A nanobody against a Corynebacterium DUF4259 protein

The surface this nanobody covers is a mostly helical patch, rich in acidic residues, on a DUF4259 domain-containing protein from Corynebacterium. All structures and outcomes here are computed, and experiments might show something different.

The target sequence, which may be one domain of the protein: MSTWDDTVFADENNVDFLVECDELDERDLVRALQDACTVALNHATPGDADHTTGLCAATVAAIWAGAPFTSAEVADDHPLIRSHIGACPDSFQEVALQVLDGHLDATGEDAPDGLETYVEALS

The starting nanobody: EVQLVESGGGLVKPGGSLRLSCAASGFTFDYYTMAWFRQAPGKEREFVSAISSSGITAYADSVKGRFTISRDNAKNSLYLQMNSLRAEDTAVYYCAARLLALFSSGFYTANTYWGQGTLVTVSS

This is the structural model for those sequences.
Amino acid sequence: MSTWDDTVFADENNVDFLVECDELDERDLVRALQDACTVALNHATPGDADHTTGLCAATVAAIWAGAPFTSAEVADDHPLIRSHIGACPDSFQEVALQVLDGHLDATGEDAPDGLETYVEALS
Amino acid sequence: EVQLVESGGGLVKPGGSLRLSCAASGFTFDYYTMAWFRQAPGKEREFVSAISSSGITAYADSVKGRFTISRDNAKNSLYLQMNSLRAEDTAVYYCAARLLALFSSGFYTANTYWGQGTLVTVSS
């Protein structure tokens, strides 16, 4: 089956979210990604578009923190995915870990391939 | 119960100013992205401006430099200051709220709350 990054970045709502983020400067980009994680953690219902978008934002944080990813074409379309590799802000990394770790716990028996590696990168 | 109530619409001459307000209740206002949309007769509803929970703002090109969005979280209120109004600004203006949306595309889902609208008419 598809890897975690292929699945999360192929979602139509997440593609739309990334297109919106492409227009942001660095400070606003980090804020927008962190906000998406906060919404997923505290306010969105799992399965809703807002929760799925929080998973997307948290996956970007994991990539910035050093997680390997296979979605090279998506990263080429959205330079933000590679723009801060090695430089994930601490507060963003912390909330992103909670989002992905919570998702890993919820999917436990059928965790998507690669999700645990993303969680480990944020740890 | 979620409610968004717009006010401040009216008749104004070209070049004039209006300030729209939206009073929100029934949800935790601070966590929501708030937006203004407008719909002229015979046209699709169009994005005007948005302001995120953390203060990121966006504007449609047609209103940049003339309209200013702001929010007052203590009053659960959203505002739109409209200056240098033109005839093409005539529309019903809607307040919208969603947990996560940066710009126009995020507001076209079932999870968006909408107000009933306030009419702005710009005419000589």

Residues are numbered sequentially along each chain, with no antibody numbering scheme. Each mutant is made from the reference, meaning the best design so far, and compared with it.

1. What would you expect from Leu102Ile, in the CDR3 loop of a starting binder that cannot be placed reliably on the target? Expect stronger binding, probably, and the mutant becomes the reference. Ile102 rests against the target's Ala32. Isoleucine branches closer to the backbone than leucine and may steady the loop, though there are no trustworthy earlier contacts for comparison.

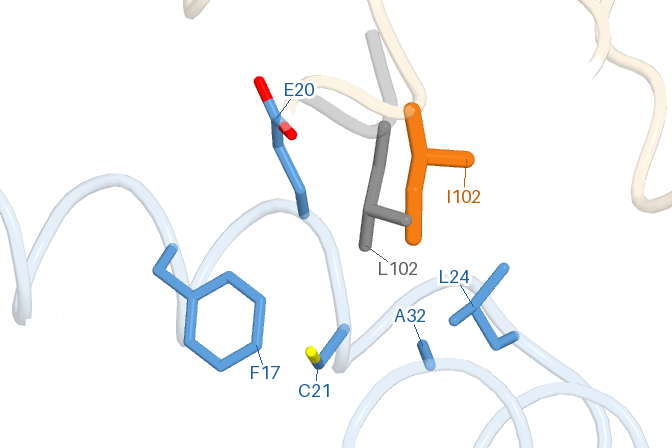
Leu102Ile, with the old side chain in gray, the new one in orange, and target residues Phe17, Glu20, Cys21, Leu24 and Ala32 in blue. In every panel, a dashed line is a polar contact in that particular model; the description keeps to bonds found in a majority of the models.

2. Is binding tighter, looser or the same with Ile102Leu + Ser104Gly + Thr109Gln, where Ile102 touches the target's Ala32 and the other two have no lasting contact? Tighter, by prediction, and all three changes carry forward. Leu102 lies against the target's Phe17, Glu20, Cys21 and Ala32, with a backbone hydrogen bond to Glu20. Gln109 hydrogen-bonds to the target's Asn13, while Gly104 finds no steady partner. Glutamine's reach or glycine's flexibility could help, but no change can be credited alone.

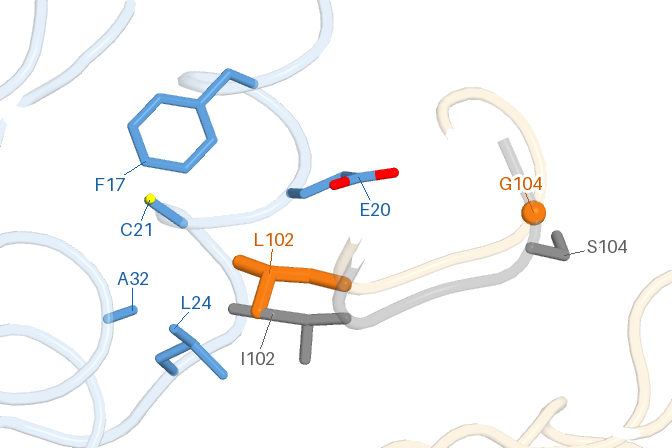
Ile102Leu + Ser104Gly, shown with target residues Phe17, Glu20, Cys21, Leu24 and Ala32.

3. Does Leu100Lys sacrifice binding strength, given that this CDR3 leucine sits against the target's Ala36, Asp50 and Thr53? Yes, a great deal of predicted strength is lost, and the reference stays. The mutant has no dependable placement. Although Asp50 offers an opposite charge nearby, the likely problem is the cost of burying lysine's charge in a spot suited to hydrocarbon.

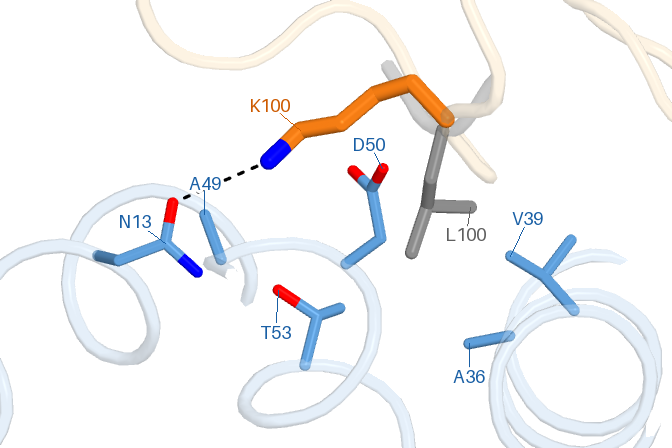
Leu100Lys among target residues including Ala36, Val39, Asp50 and Thr53.

4. What should happen with Ser105Arg, which replaces a CDR3 serine hydrogen-bonded to the target's Glu20? Expect stronger binding, and Arg105 joins the reference. It forms a salt bridge with the target's Asp16, lies along Val19 and Glu20, and has a backbone hydrogen bond to Glu20. A long, positive side chain plausibly suits this acidic helix, supplying packing with its stem and charge with its tip.

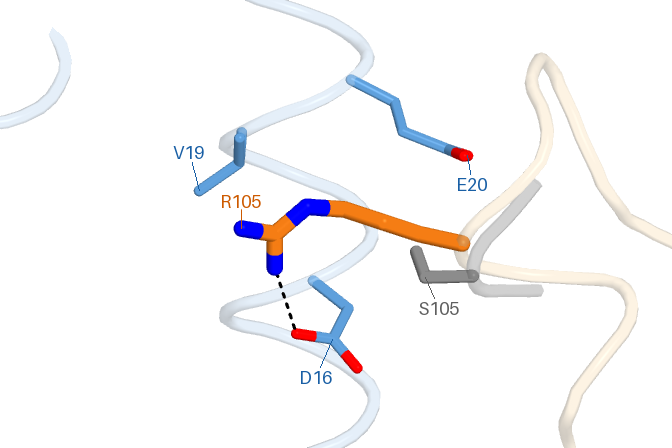
Ser105Arg beside target residues Asp16, Val19 and Glu20.

5. What is the verdict on Ser54Pro in CDR2, where serine leans on the target's Arg31 and hydrogen-bonds to Asp35: tighter, looser or the same? Looser, as modelled, so serine stays. Pro54 touches Asp35 and has a backbone hydrogen bond to Arg31, and the binder's Leu99 gains contact with the target's Asp50. These apparently fail to repay the lost bond to Asp35, which proline has no donor to make.

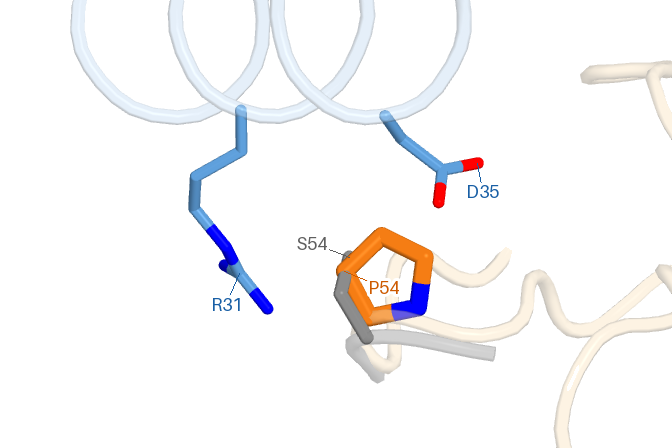
Ser54Pro beside target residues Arg31 and Asp35.

6. Does Leu102Gln cost binding strength, when the leucine meets the target's Phe17, Glu20, Cys21 and Ala32 and has a backbone hydrogen bond to Glu20? Yes, predicted binding falls sharply, and the change is dropped. No reliable bound arrangement emerges. Glutamine is close to leucine in size, which suggests that the trouble is its polar amide in a largely nonpolar niche.

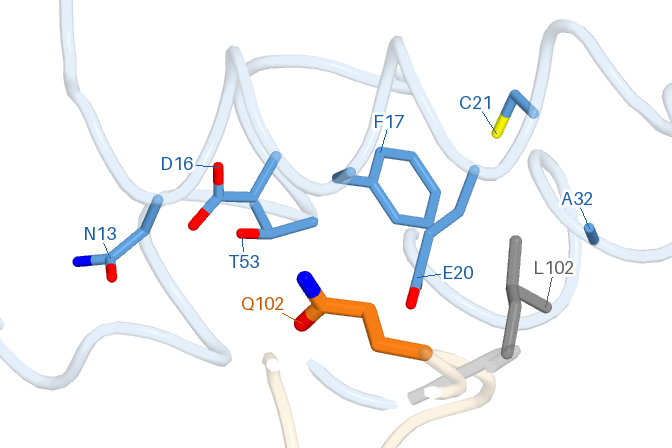
Leu102Gln laid onto the earlier design's pose, with target residues including Phe17, Glu20, Cys21 and Ala32.

7. What would you expect if Ile56Val were applied to CDR2, where isoleucine covers the target's Asp28, Arg31 and Ala32? Expect weaker binding, so the reference keeps Ile56. Valine still reaches Asp28 and Arg31 but misses Ala32. The binder's Ser52 gains a hydrogen bond to the target's Asp35, while its Ser54 stops packing against Arg31. The shorter side chain probably leaves this helix less snugly covered.

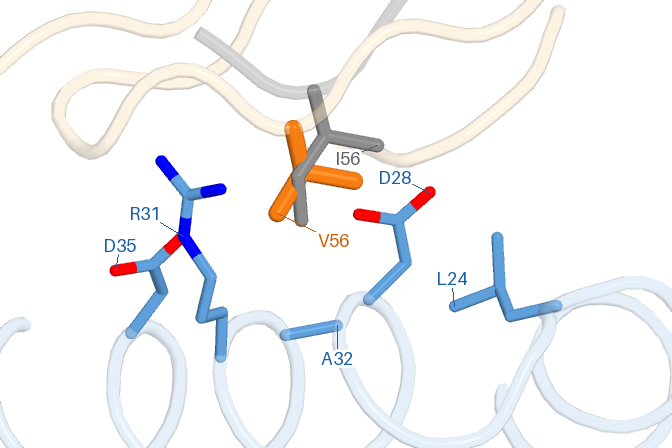
Ile56Val with target residues including Asp28, Arg31, Ala32 and Asp35.

8. Does Arg105Asp make binding tighter, looser or the same, given arginine's salt bridge to the target's Asp16, contact with Val19 and Glu20, and backbone bond to Glu20? Looser in the prediction, and arginine remains. Asp105 holds no steady contact, and the binder's Ser54 loses its packing against the target's Arg31. A short, negative side chain is probably repelled by Asp16 and Glu20.

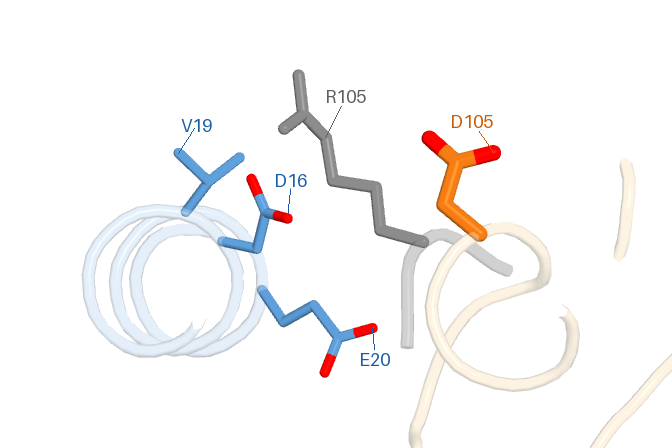
Arg105Asp beside target residues Asp16, Val19 and Glu20.

9. Is binding strength sacrificed by Leu100Trp, where the reference's leucine touches the target's Phe17, Ala36, Asp50 and Thr53? Yes, the computed loss is large, and the reference stands. Trp100 keeps Phe17, Ala36 and Thr53 but loses Asp50, and the binder's Leu102 comes away from the target's Phe17 and Ala32. The bulky double ring seems to disturb the seating of its neighbor in the loop.

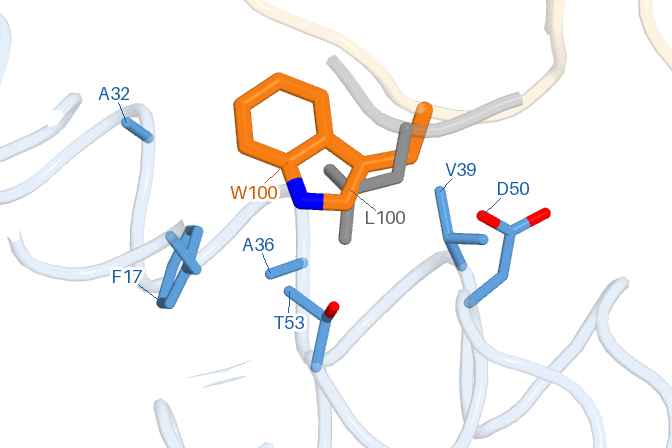
Leu100Trp among target residues including Phe17, Ala36, Asp50 and Thr53.

10. What would you expect from Leu102Ile in the present reference, where leucine contacts the target's Phe17, Glu20, Cys21 and Ala32 and has a backbone bond to Glu20? Stronger binding is expected, and isoleucine carries forward. It keeps the packing with Phe17, Glu20 and Cys21 and reaches Leu24, while giving up Ala32 and the hydrogen bond. Its shape may fit better, but the contacts alone do not explain the gain.

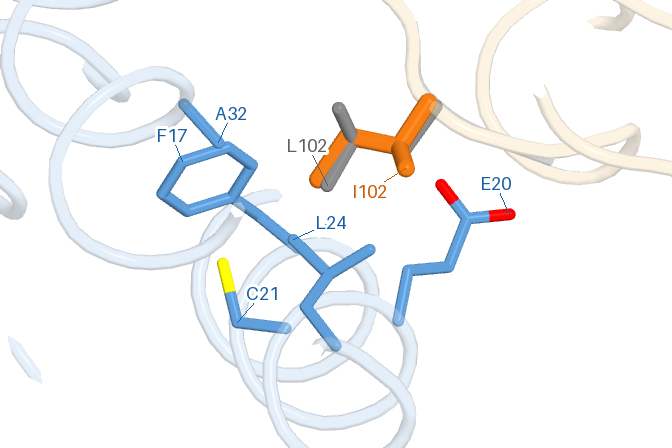
Leu102Ile with target residues Phe17, Glu20, Cys21, Leu24 and Ala32.

11. Tighter, looser or the same for Ile102Val, which shortens the side chain lying against the target's Phe17, Glu20, Cys21 and Leu24? About the same, by prediction, so the reference keeps isoleucine. Valine loses Cys21 but holds the others. Both residues are nonpolar and branch next to the backbone, which may matter more here than isoleucine's extra carbon.

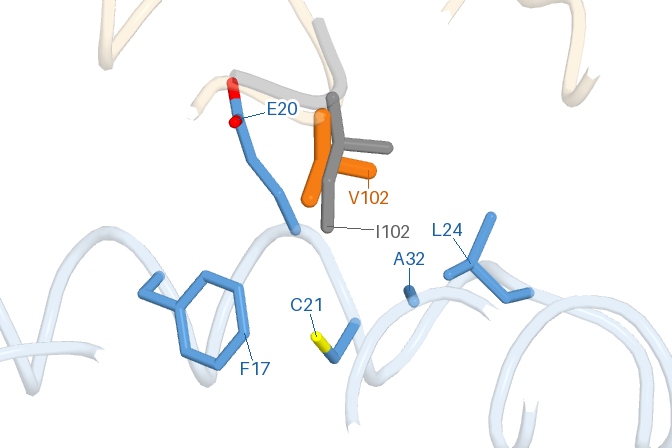
Ile102Val with target residues Phe17, Glu20, Cys21, Leu24 and Ala32.

12. In CDR3, Leu99 touches the target's Val39 and His43, Leu100 its Ala36 and Thr53, and Phe103 its Glu20, Glu23 and Leu24, with a backbone bond to Glu20. Does Leu99Tyr + Leu100Thr + Phe103Asn sacrifice binding strength? Yes, predicted strength drops, and none of the changes is kept. Tyr99 adds the target's Asp50, and Thr100 adds Phe17 and hydrogen bonding to Asp50, but Asn103 retains only Glu20. A backbone bond to Glu20 shifts from the binder's Arg105 to Gly106, and its Asn111 loses a hydrogen bond to the target's Asp48. Lost nonpolar packing may outweigh the new polar contacts, though the changes cannot be judged separately.

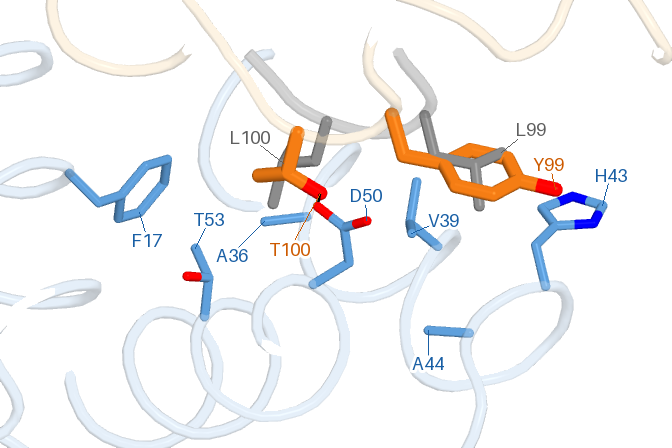
Leu99Tyr + Leu100Thr with target residues including Phe17, Val39, His43, Asp50 and Thr53.

13. What should follow from Arg105Val, where arginine runs along the target's Asp16, Val19 and Glu20, with a salt bridge to Asp16 and a backbone bond to Glu20? Expect weaker binding, leaving the reference as it is. Valine keeps the backbone bond and still touches Asp16, but the salt bridge and the remaining packing disappear. Together with the serine and aspartate results, this suggests that the position benefits from length and positive charge.

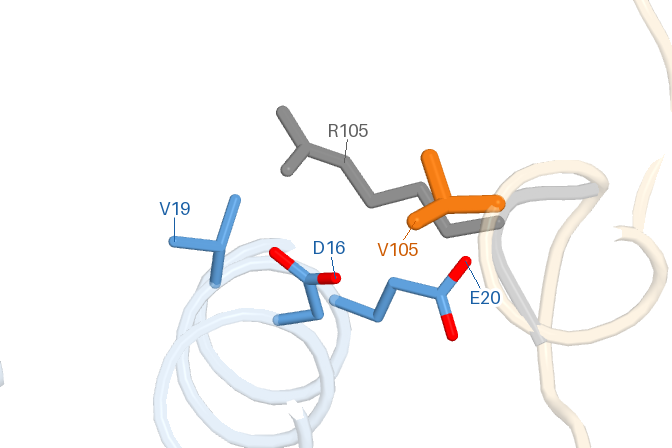
Arg105Val beside target residues Asp16, Val19 and Glu20.

14. Is binding tighter, looser or the same after Ser52Ala, at a CDR2 serine that only grazes the target's Asp35? Looser, as computed, so serine is retained. Ala52 has no stable contact with the target. Losing so faint a contact hardly explains the result, although the hydroxyl might help to shape CDR2.

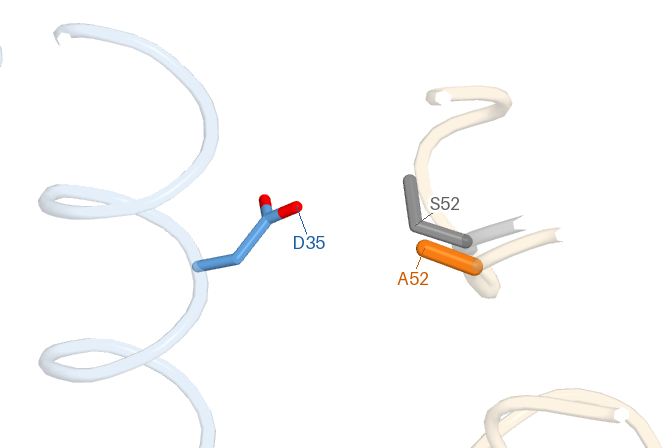
Ser52Ala shown with target residue Asp35.

15. Does Leu100Phe give up binding strength, with the reference's leucine resting on the target's Ala36 and Thr53? No, predicted strength improves, and this mutant becomes the reference. Phe100 keeps those partners and adds the target's Phe17, Asp35 and Val39, while the binder's Ile102 gains the target's Ala32. A single flat ring appears to fill the space better than leucine, without the disturbance that accompanies tryptophan.

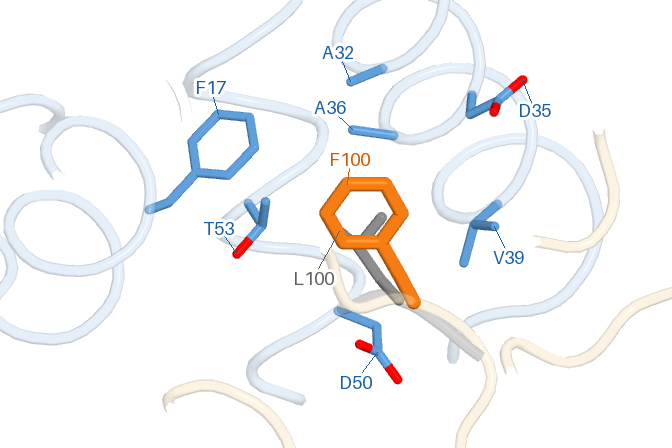
Leu100Phe among target residues including Phe17, Asp35, Ala36, Val39 and Thr53.

16. The binder's Ser54 hydrogen-bonds to the target's Arg31 and Asp35, Phe103 covers the target's Glu20, Glu23 and Leu24, and both Phe103 and Gly104 have backbone bonds to Glu20. What is the verdict on Ser54Val + Phe103Leu + Gly104Pro? Far looser, in the prediction, and the reference is unchanged. Those hydrogen bonds vanish: Val54 touches only Arg31, Leu103 only Glu20, and Pro104 nothing consistently. The binder's Ile56, Ile102 and Arg105 also lose packing with the target's Arg31, Ala32 and Asp16, respectively. Proline lacks a backbone NH and may distort the loop, but any of the changes could contribute.

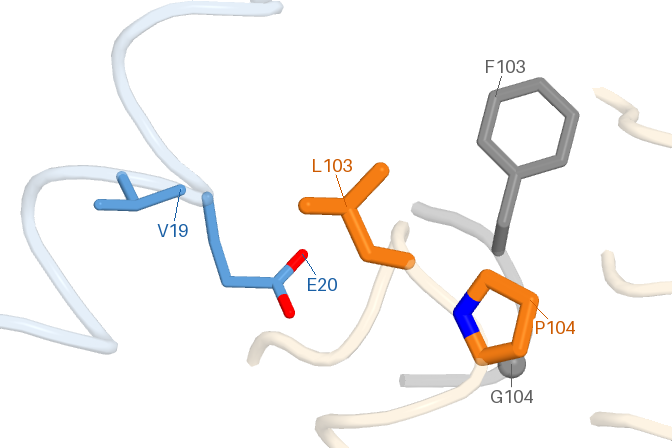
Phe103Leu + Gly104Pro, with the old binder laid onto the new pose beside target residues Val19 and Glu20.

17. What would you expect from Ile102Pro, where isoleucine nestles against the target's Phe17, Glu20, Leu24 and Ala32? Expect much weaker binding, so isoleucine stays. The mutant cannot be positioned with confidence, leaving no contacts to interpret. Since the similarly sized valine is tolerated, proline's restricted backbone is a likelier cause than its small size.

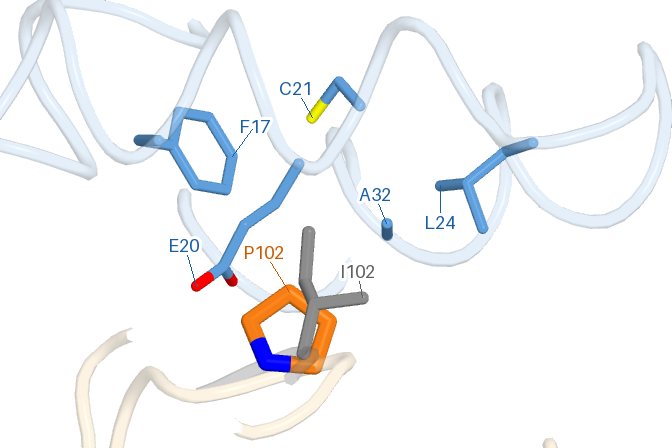
Ile102Pro with target residues Phe17, Glu20, Cys21, Leu24 and Ala32.

The best design overall is mutant 15, which has a confidently modelled interface and is predicted to bind far better than the start. It carries Leu100Phe + Leu102Ile + Ser104Gly + Ser105Arg + Thr109Gln.

Its sequence: EVQLVESGGGLVKPGGSLRLSCAASGFTFDYYTMAWFRQAPGKEREFVSAISSSGITAYADSVKGRFTISRDNAKNSLYLQMNSLRAEDTAVYYCAARLFAIFGRGFYQANTYWGQGTLVTVSS

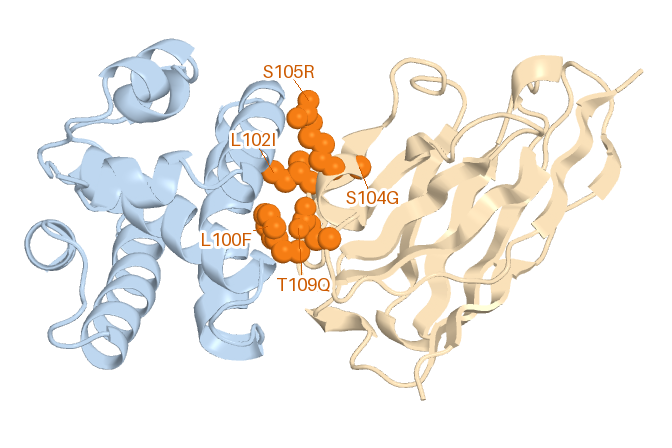
The whole final complex, with the target in pale blue, the binder in pale orange and the side chains that differ from the start as orange spheres.

What does this target want from a binder? The predictions favor a nonpolar core in CDR3. Phenylalanine at binder position 100 fits among the target's Phe17, Ala36, Val39 and Thr53, and isoleucine or valine at 102 sits against its Phe17 and Leu24. The binder's Leu99 and Phe103 extend this packing on either side, though neither is tested alone.

Around that core, the predictions favor partners for the target's acidic groups. Arginine at binder position 105 pairs with Asp16, and positions 103 to 105 make backbone hydrogen bonds to Glu20. The binder's Arg98 and Asn111, which are never varied, engage the target's Asp50 and Asp48. In CDR2, serines at 52 and 54 are preferred near the target's Asp35, along with isoleucine at 56 to reach Ala32.

The changes to avoid, by the same predictions, are lysine or an oversized ring at 100, glutamine or proline at 102, proline at 54, and a short or acidic side chain at 105.